# Mutating a helical minibinder against a Bola-like protein

The starting design was an 84-residue minibinder that lay against its target, a Bola-like protein from Ascomycota, with its second and third helices. All structures and binding effects described here were computed, not measured.

Target sequence: MSARTDTEAAQVQAASGVTIEGLRKKLEEQLDATYVEIEDMSGGCGQMFQAIIVSPQFAKKTTLARHRLVNGILKEEIAAIHAWTPKCHTPEEWEKKKPQA

Starting binder: SIIRNKAKKLLKLLIKYFRKNRSKIKFVHHQDLKILVKDFKRYERKGASDKKYAMLYNLIKDVGLEVSEAHPDLKIKVEKFLNQ

The predicted pose of the binder on its target:
């Protein structure tokens, strides 16, 4: 029982070594992200992530500048996975754009 | 590759529009396009994985959509491309 569970957890993490928790923590710490939502699009293999990232540090930056900031912080993680697709908003933009749902 | 060709085509669409509408487009967006063109040319020259082309394509798409917020004619062109 425990050996199977440990093996499955290790296989999932070992697929890339990148986890949602790890990504969220780094974004919160290095980008002052106030909201982070990350989805593993690879069926739990940790190889393809979509993200919504809200940070005041995105203020007065174009979309490209925001992506470059995020990708610089996550350079090693992105190198270890197949796909990374972030959407980057300021808190002000997020308040206007997403509360509708 | 398919994703490389998609990235190339969308980038060319933006280059053409920016050239024809130079004075209507903010300076920071011209700077962003220059970065995308430089990166695409580097990938072509040195070779790049489909992963790198896919990430670049997503950047080109997001820049195109961002600029489209102030340019309805561009929005039509970009959305038409994305729906192919």
């Amino acid at each position: 029982m425990s050996a199977r569970t440990d093996t499955e957890a290790a296989q999932v993490q070992a697929a890339s070594g990148v986890t949602i928790e790890g990504l969220r923590k780094k974004l919160e710490e290095q980008l002052d992200a106030t909201y982070v939502e990350i989805e593993d699009m690879s069926g739990g293999c940790g190889q393809m992530f979509q993200a919504i990232i809200v940070s005041p540090q995105f203020a007065k930056k174009t979309t490209l500048a925001r992506h470059r900031l995020v990708n610089g912080i996550l350079k090693e993680e992105i190198a270890a996975i197949h796909a990374w697709t972030p959407k980057c908003h300021t808190p002000e933009e997020w308040e206007k754009k997403k509360p509708q749902a | 590759s398919i994703i490389r060709n998609k990235a190339k085509k969308l980038l060319k669409l933006l280059i053409k529009y920016f050239r024809k509408n130079r004075s209507k487009i903010k300076f920071v967006h011209h700077q962003d396009l220059k970065i995308l063109v430089k990166d695409f040319k580097r990938y072509e020259r040195k070779g790049a994985s489909d992963k790198k082309y896919a990430m670049l394509y997503n950047l080109i798409k997001d820049v195109g959509l961002e600029v489209s917020e102030a340019h309805p004619d561009l929005k039509i062109k970009v959305e038409k491309f994305l729906n192919q």

On binder helix 2, Val28 rested on target Thr62, and Asp32 hydrogen-bonded to that threonine. Binder Asp32, Ile35 and Leu36 gathered around target Leu64, while Asp39 formed a salt bridge with target Arg68.

Binder helix 3 spanned the site. At one end, Lys51 hydrogen-bonded to the target backbone at Ile78, Ala79 and Ile81, and Met55 lay against target Ile78. Farther along, Leu59, Asp62 and Glu66 met the target stretch from Thr62 to His67.

A script chose the mutations, applying each step to the best design so far, the incumbent.

## Step 1: L59E + V63H

L59E + V63H was expected to leave binding about unchanged, so the incumbent stayed. Binder Leu59 had packed against target Leu64 and His67. In the variant's different pose, Glu59 hydrogen-bonded to target Thr62 instead, and binder His63 only grazed the target. A polar contact may have offset the lost packing.

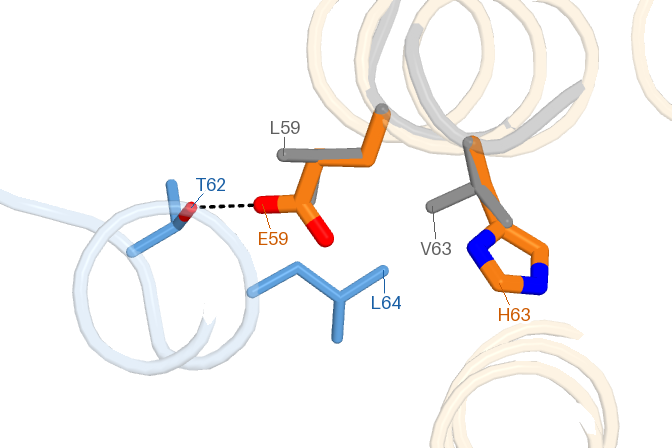
L59E + V63H near target Thr62 and Leu64, with the old binder laid onto the new pose (old side chains gray, new ones orange, target residues blue). These views use one predicted model apiece and draw its polar contacts as dashes; the text goes by what most predictions agree on, which may be fewer bonds.

## Step 2: M55F + E66S

M55F + E66S was expected to hurt and was discarded. Binder Phe55 lay against target Asn71, giving up methionine's hydrophobic partner, Ile78. Binder Ser66 still hydrogen-bonded to target Thr63 but lacked glutamate's packing and its bond to the backbone. A new salt bridge from binder Glu69 to target Lys97 apparently did not compensate.

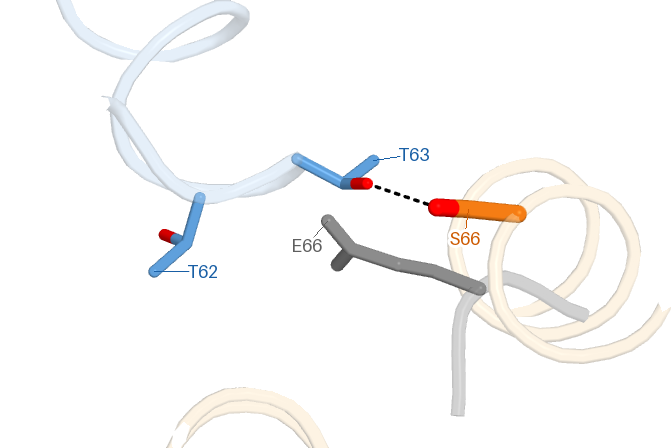
E66S beside target Thr62 and Thr63.

## Step 3: L59T + D62H

A large predicted loss ruled out L59T + D62H. No reliable pose emerged, leaving only the old contacts as clues. Binder Leu59 and Asp62 had both engaged target His67, by packing and hydrogen bonding respectively, and short threonine and bulky histidine may have been poor substitutes.

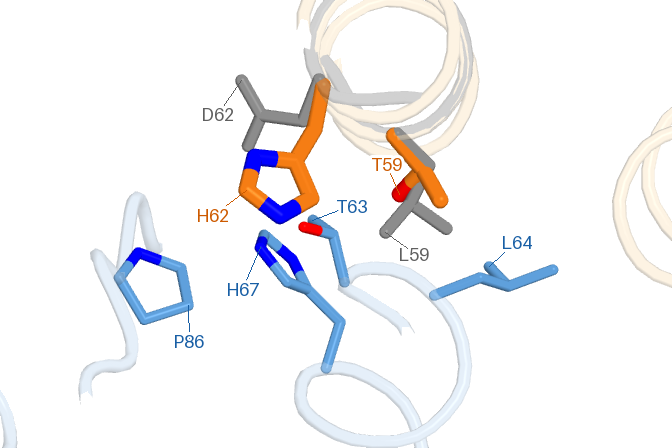
D62H + L59T laid onto the earlier pose, near target Thr63, Leu64 and His67.

## Step 4: M55S + E66M

M55S + E66M was expected to hurt badly and was dropped. Binder Ser55 made no lasting contact, and Lys51 also lost hold of target Ile78. Binder Met66 gave up glutamate's hydrogen bonding to target Thr63. Despite gains elsewhere, both ends of helix 3 seemed to have loosened.

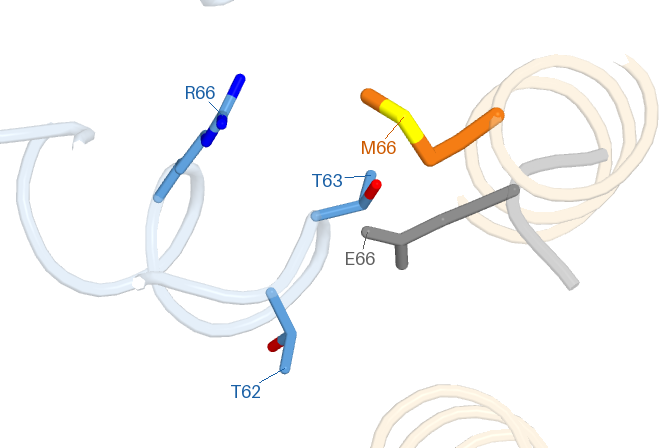
E66M near target Thr62, Thr63 and Arg66.

## Step 5: L59M + E66M

L59M + E66M was expected to help and became the incumbent. Binder Met59 preserved the packing on target Leu64 and His67, where its flexible chain may have fitted better. Binder Met66 made only glancing contact, but Asp32 gained hydrogen bonds to the target backbone at Thr63 and Leu64. Binder Lys61 came near target Lys87, a like charge.

Because E66M appeared in this step and the last, the previous loss more likely arose from M55S.

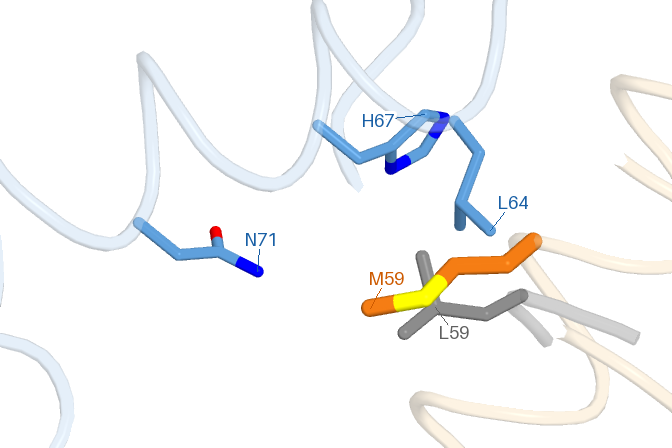
L59M among target Leu64, His67 and Asn71.

## Step 6: M66R + E69I

The prediction for M66R + E69I was that it would hurt greatly, and it was rejected. The binder had no dependable placement. Isoleucine could not keep the salt bridge from binder Glu69 to target Lys97, and the binder's new arginine may have been repelled by the target's own Arg66.

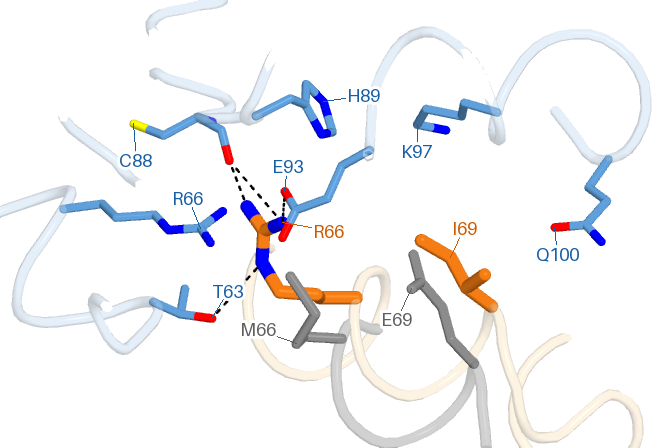
M66R + E69I with target Thr63, Arg66, Glu93 and Lys97.

## Step 7: V63P + L65K

V63P + L65K, also expected to hurt severely, was set aside. The pose was uncertain. Binder Val63 had packed on target Thr63, and proline, which lacks a backbone NH, probably disrupted helix 3 there. Replacing binder Leu65 with lysine also put positive charge at a position that had brushed target Lys87.

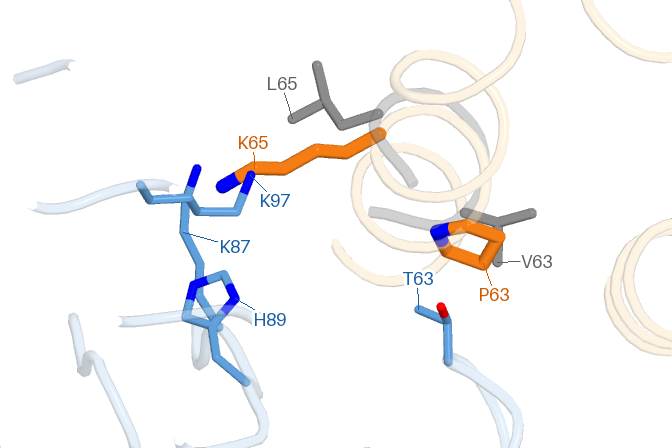
V63P + L65K laid onto the earlier pose, near target Thr63 and Lys87.

## Step 8: R42E + M66E

R42E + M66E was expected to help, and it replaced the incumbent. Restored binder Glu66 packed on target Thr63 and hydrogen-bonded to its backbone, while binder Asp32 lost its backbone bonds. A carboxylate suits the start of a helix, as at Thr63, where backbone NH groups are exposed.

Binder residue 42 made no persistent contact as either arginine or glutamate. Its charge reversal may have suited a target face rich in basic residues, but neither mutation was tested alone.

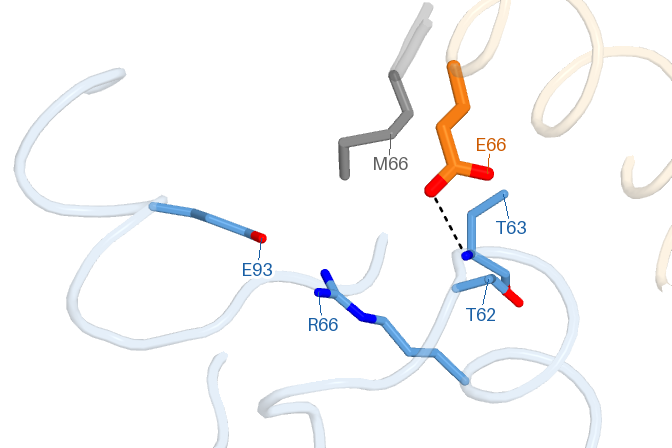
M66E near target Thr62, Thr63, Arg66 and Glu93.

## Step 9: V63H

On its own, V63H was expected to help and was carried forward. The contacts did not explain why. Binder His63 only skimmed target Thr63, where valine had packed, and the salt bridge from binder Asp39 to target Arg68 disappeared.

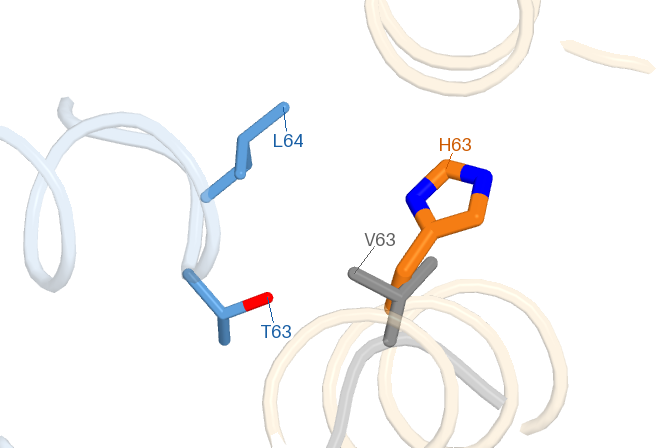
V63H beside target Thr63 and Leu64.

## Step 10: D32N + I35V

Though conservative, D32N + I35V was expected to hurt greatly and was not kept. Binder Asn32 still hydrogen-bonded to target Thr62 but no longer packed on it, and both new residues still touched target Leu64. So small a change in contacts hardly explained the loss. The missing negative charge or valine's smaller volume may have mattered.

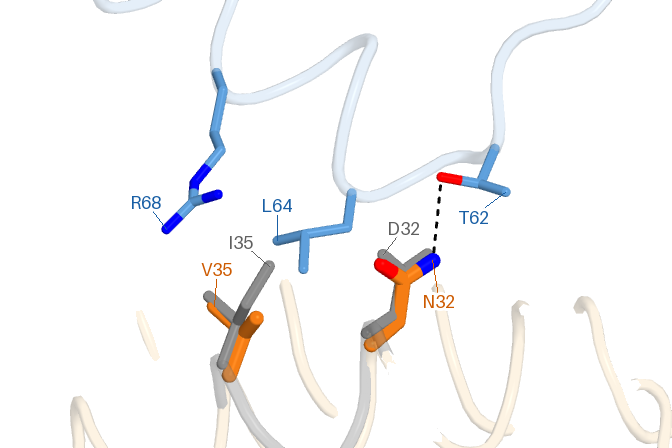
D32N + I35V near target Thr62, Leu64 and Arg68.

## Step 11: D32Q + N58S

D32Q + N58S was likewise expected to hurt badly, leaving the incumbent in place. No trustworthy pose was found. Binder Asn58 had only lightly touched the target, whereas Asp32 had been fitted against target Thr62 and Leu64. Together with step 10, this suggested a need for aspartate's charge, although both steps included another mutation.

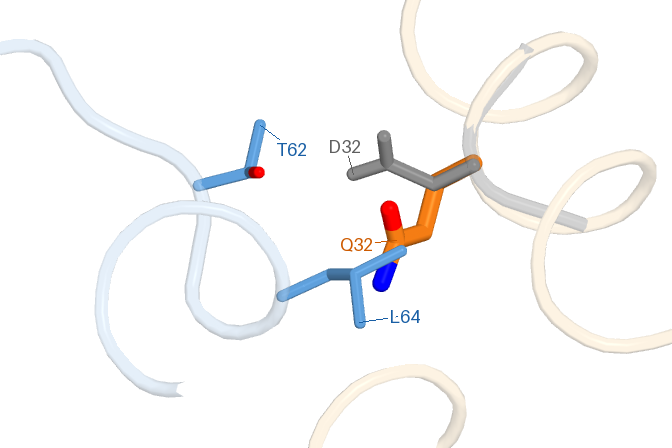
D32Q laid onto the earlier pose, beside target Thr62 and Leu64.

## Step 12: M55L + E66H

A steep predicted decline eliminated M55L + E66H. The pose shifted, and binder Leu55 met target Lys75 in place of Ile78. Binder His66 packed on target Thr63 without glutamate's hydrogen bonds. The salt bridge from binder Asp39 to target Arg68 returned, apparently to little benefit.

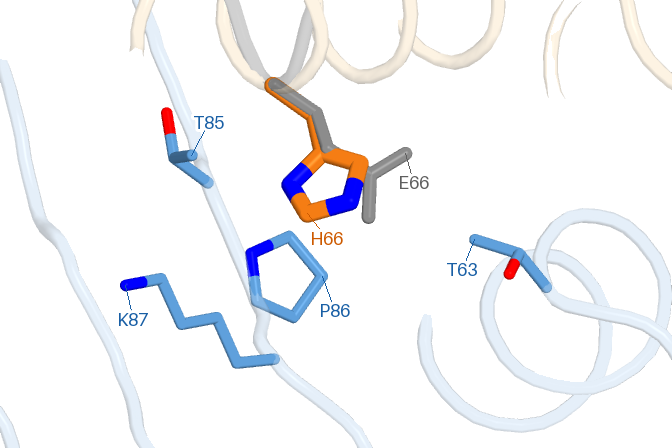
E66H with target Thr63, Thr85, Pro86 and Lys87, the old binder laid onto the new pose.

## Step 13: M59S + E66F

M59S + E66F was expected to hurt heavily and was abandoned. The binder could not be placed reliably. Serine was probably too small to reproduce the packing of binder Met59 on target Leu64 and His67, and phenylalanine could not hydrogen-bond to target Thr63 as binder Glu66 had.

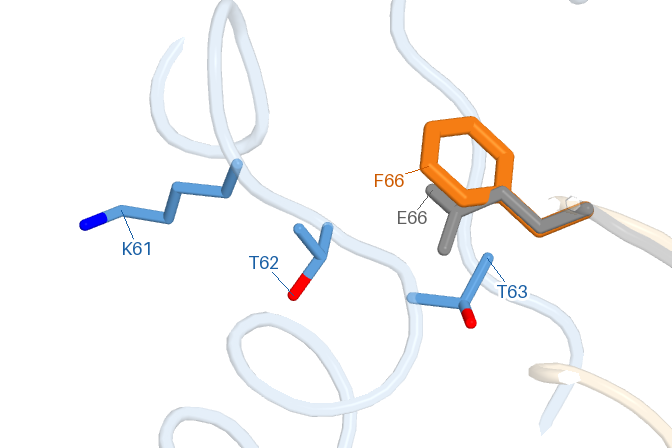
E66F laid onto the earlier pose, near target Lys61, Thr62 and Thr63.

## Step 14: V28E + K51E

The incumbent also outlasted V28E + K51E, which was expected to hurt greatly. Binder Glu28 barely reached target Thr62, and Glu51 lost steady contact. Lysine can donate hydrogen bonds to backbone carbonyls, as at target Ile78 and Ile81, while glutamate cannot. The pose moved, and binder Met55, Met59 and Asp62 all lost contacts, suggesting that Lys51 had helped position the whole helix.

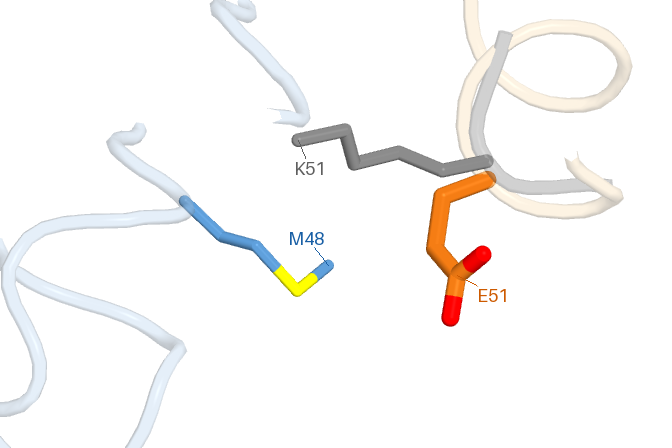
K51E with target Met48, the old binder laid onto the new pose.

## Step 15: M55H + E66S

M55H + E66S was expected to hurt sharply and was discarded. No convincing pose remained. As in step 2, a ring replaced binder Met55, the partner of target Ile78, and serine shortened residue 66. The same two supports were probably weakened.

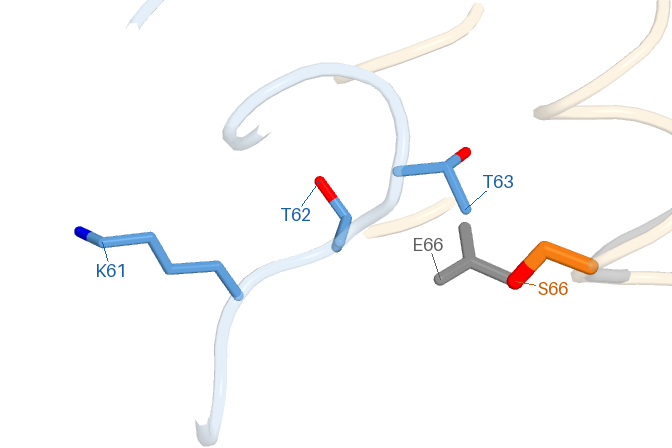
E66S laid onto the earlier pose, near target Lys61, Thr62 and Thr63.

## Step 16: K51M + E66L

K51M + E66L carried a large predicted penalty and was rejected. Its placement was unresolved. Neither nonpolar side chain could replace the hydrogen bonds that binder Lys51 and Glu66 had made to the target backbone, which may have freed both ends of helix 3.

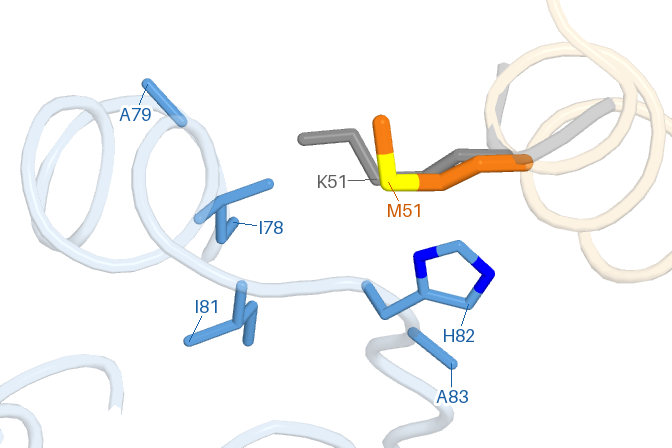
K51M laid onto the earlier pose, near target Ile78, Ala79, Ile81 and His82.

## Step 17: D62E

D62E was expected to hurt, so the incumbent stood. In that design, binder Asp62 hydrogen-bonded to target His67 and formed a salt bridge with target Lys87. Glu62 did neither, packing on target Thr63 instead. With the charge unchanged, the extra methylene had probably carried the carboxylate out of position.

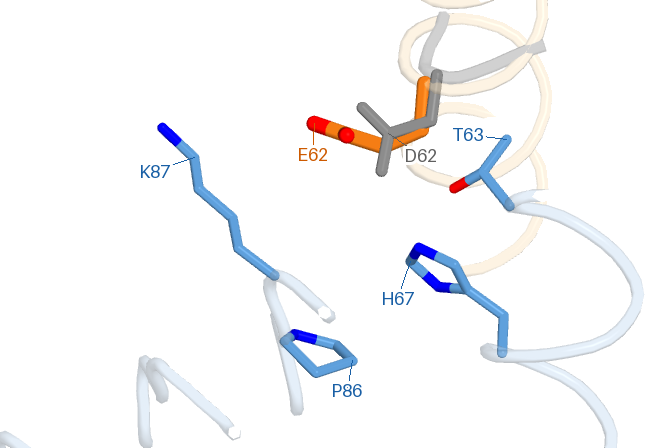
D62E among target Thr63, His67, Pro86 and Lys87.

## What the target wants from a binder

The best design came from step 9 and differed from the start by R42E + L59M + V63H. It was predicted to bind far better, with a confidently modelled interface.

Final binder: SIIRNKAKKLLKLLIKYFRKNRSKIKFVHHQDLKILVKDFKEYERKGASDKKYAMLYNMIKDHGLEVSEAHPDLKIKVEKFLNQ

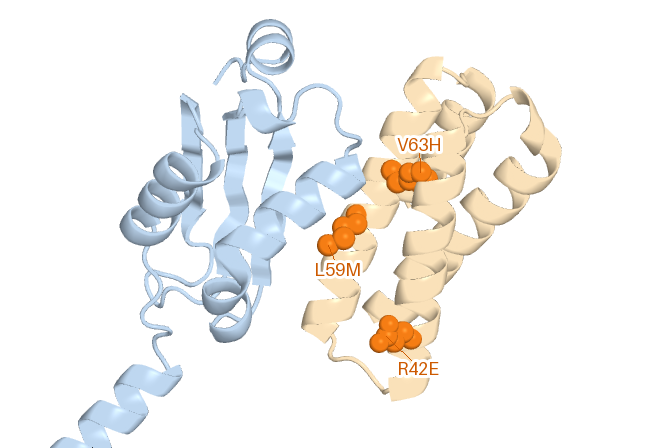
The final complex, with the target pale blue, the binder pale orange and side chains that differ from the start as orange spheres.

The predictions favored polar anchors at both ends of the binder's contact along helix 3: Lys51 for the target backbone at Ile78 and Ile81, and Glu66 for target Thr63. Methionine was tolerated at 66 alongside L59M. Between the anchors, they favored flexible hydrophobic side chains, Met55 on target Ile78 and Met59 on target Leu64 and His67, with a short acid, Asp62, reaching target His67 and Lys87.

On binder helix 2, they favored keeping Asp32 at target Thr62, with nonpolar Val28, Ile35 and Leu36 around target Thr62 and Leu64. The binder's His63 and Glu42 were retained without a clear explanation from contacts, and its salt bridge to target Arg68 appeared dispensable.

The predictions argued against lengthening binder Asp62. Less certainly, since these changes came in pairs, they disfavored removing the charge at 32 or 51, replacing Met55, shrinking residue 59, and putting proline into helix 3.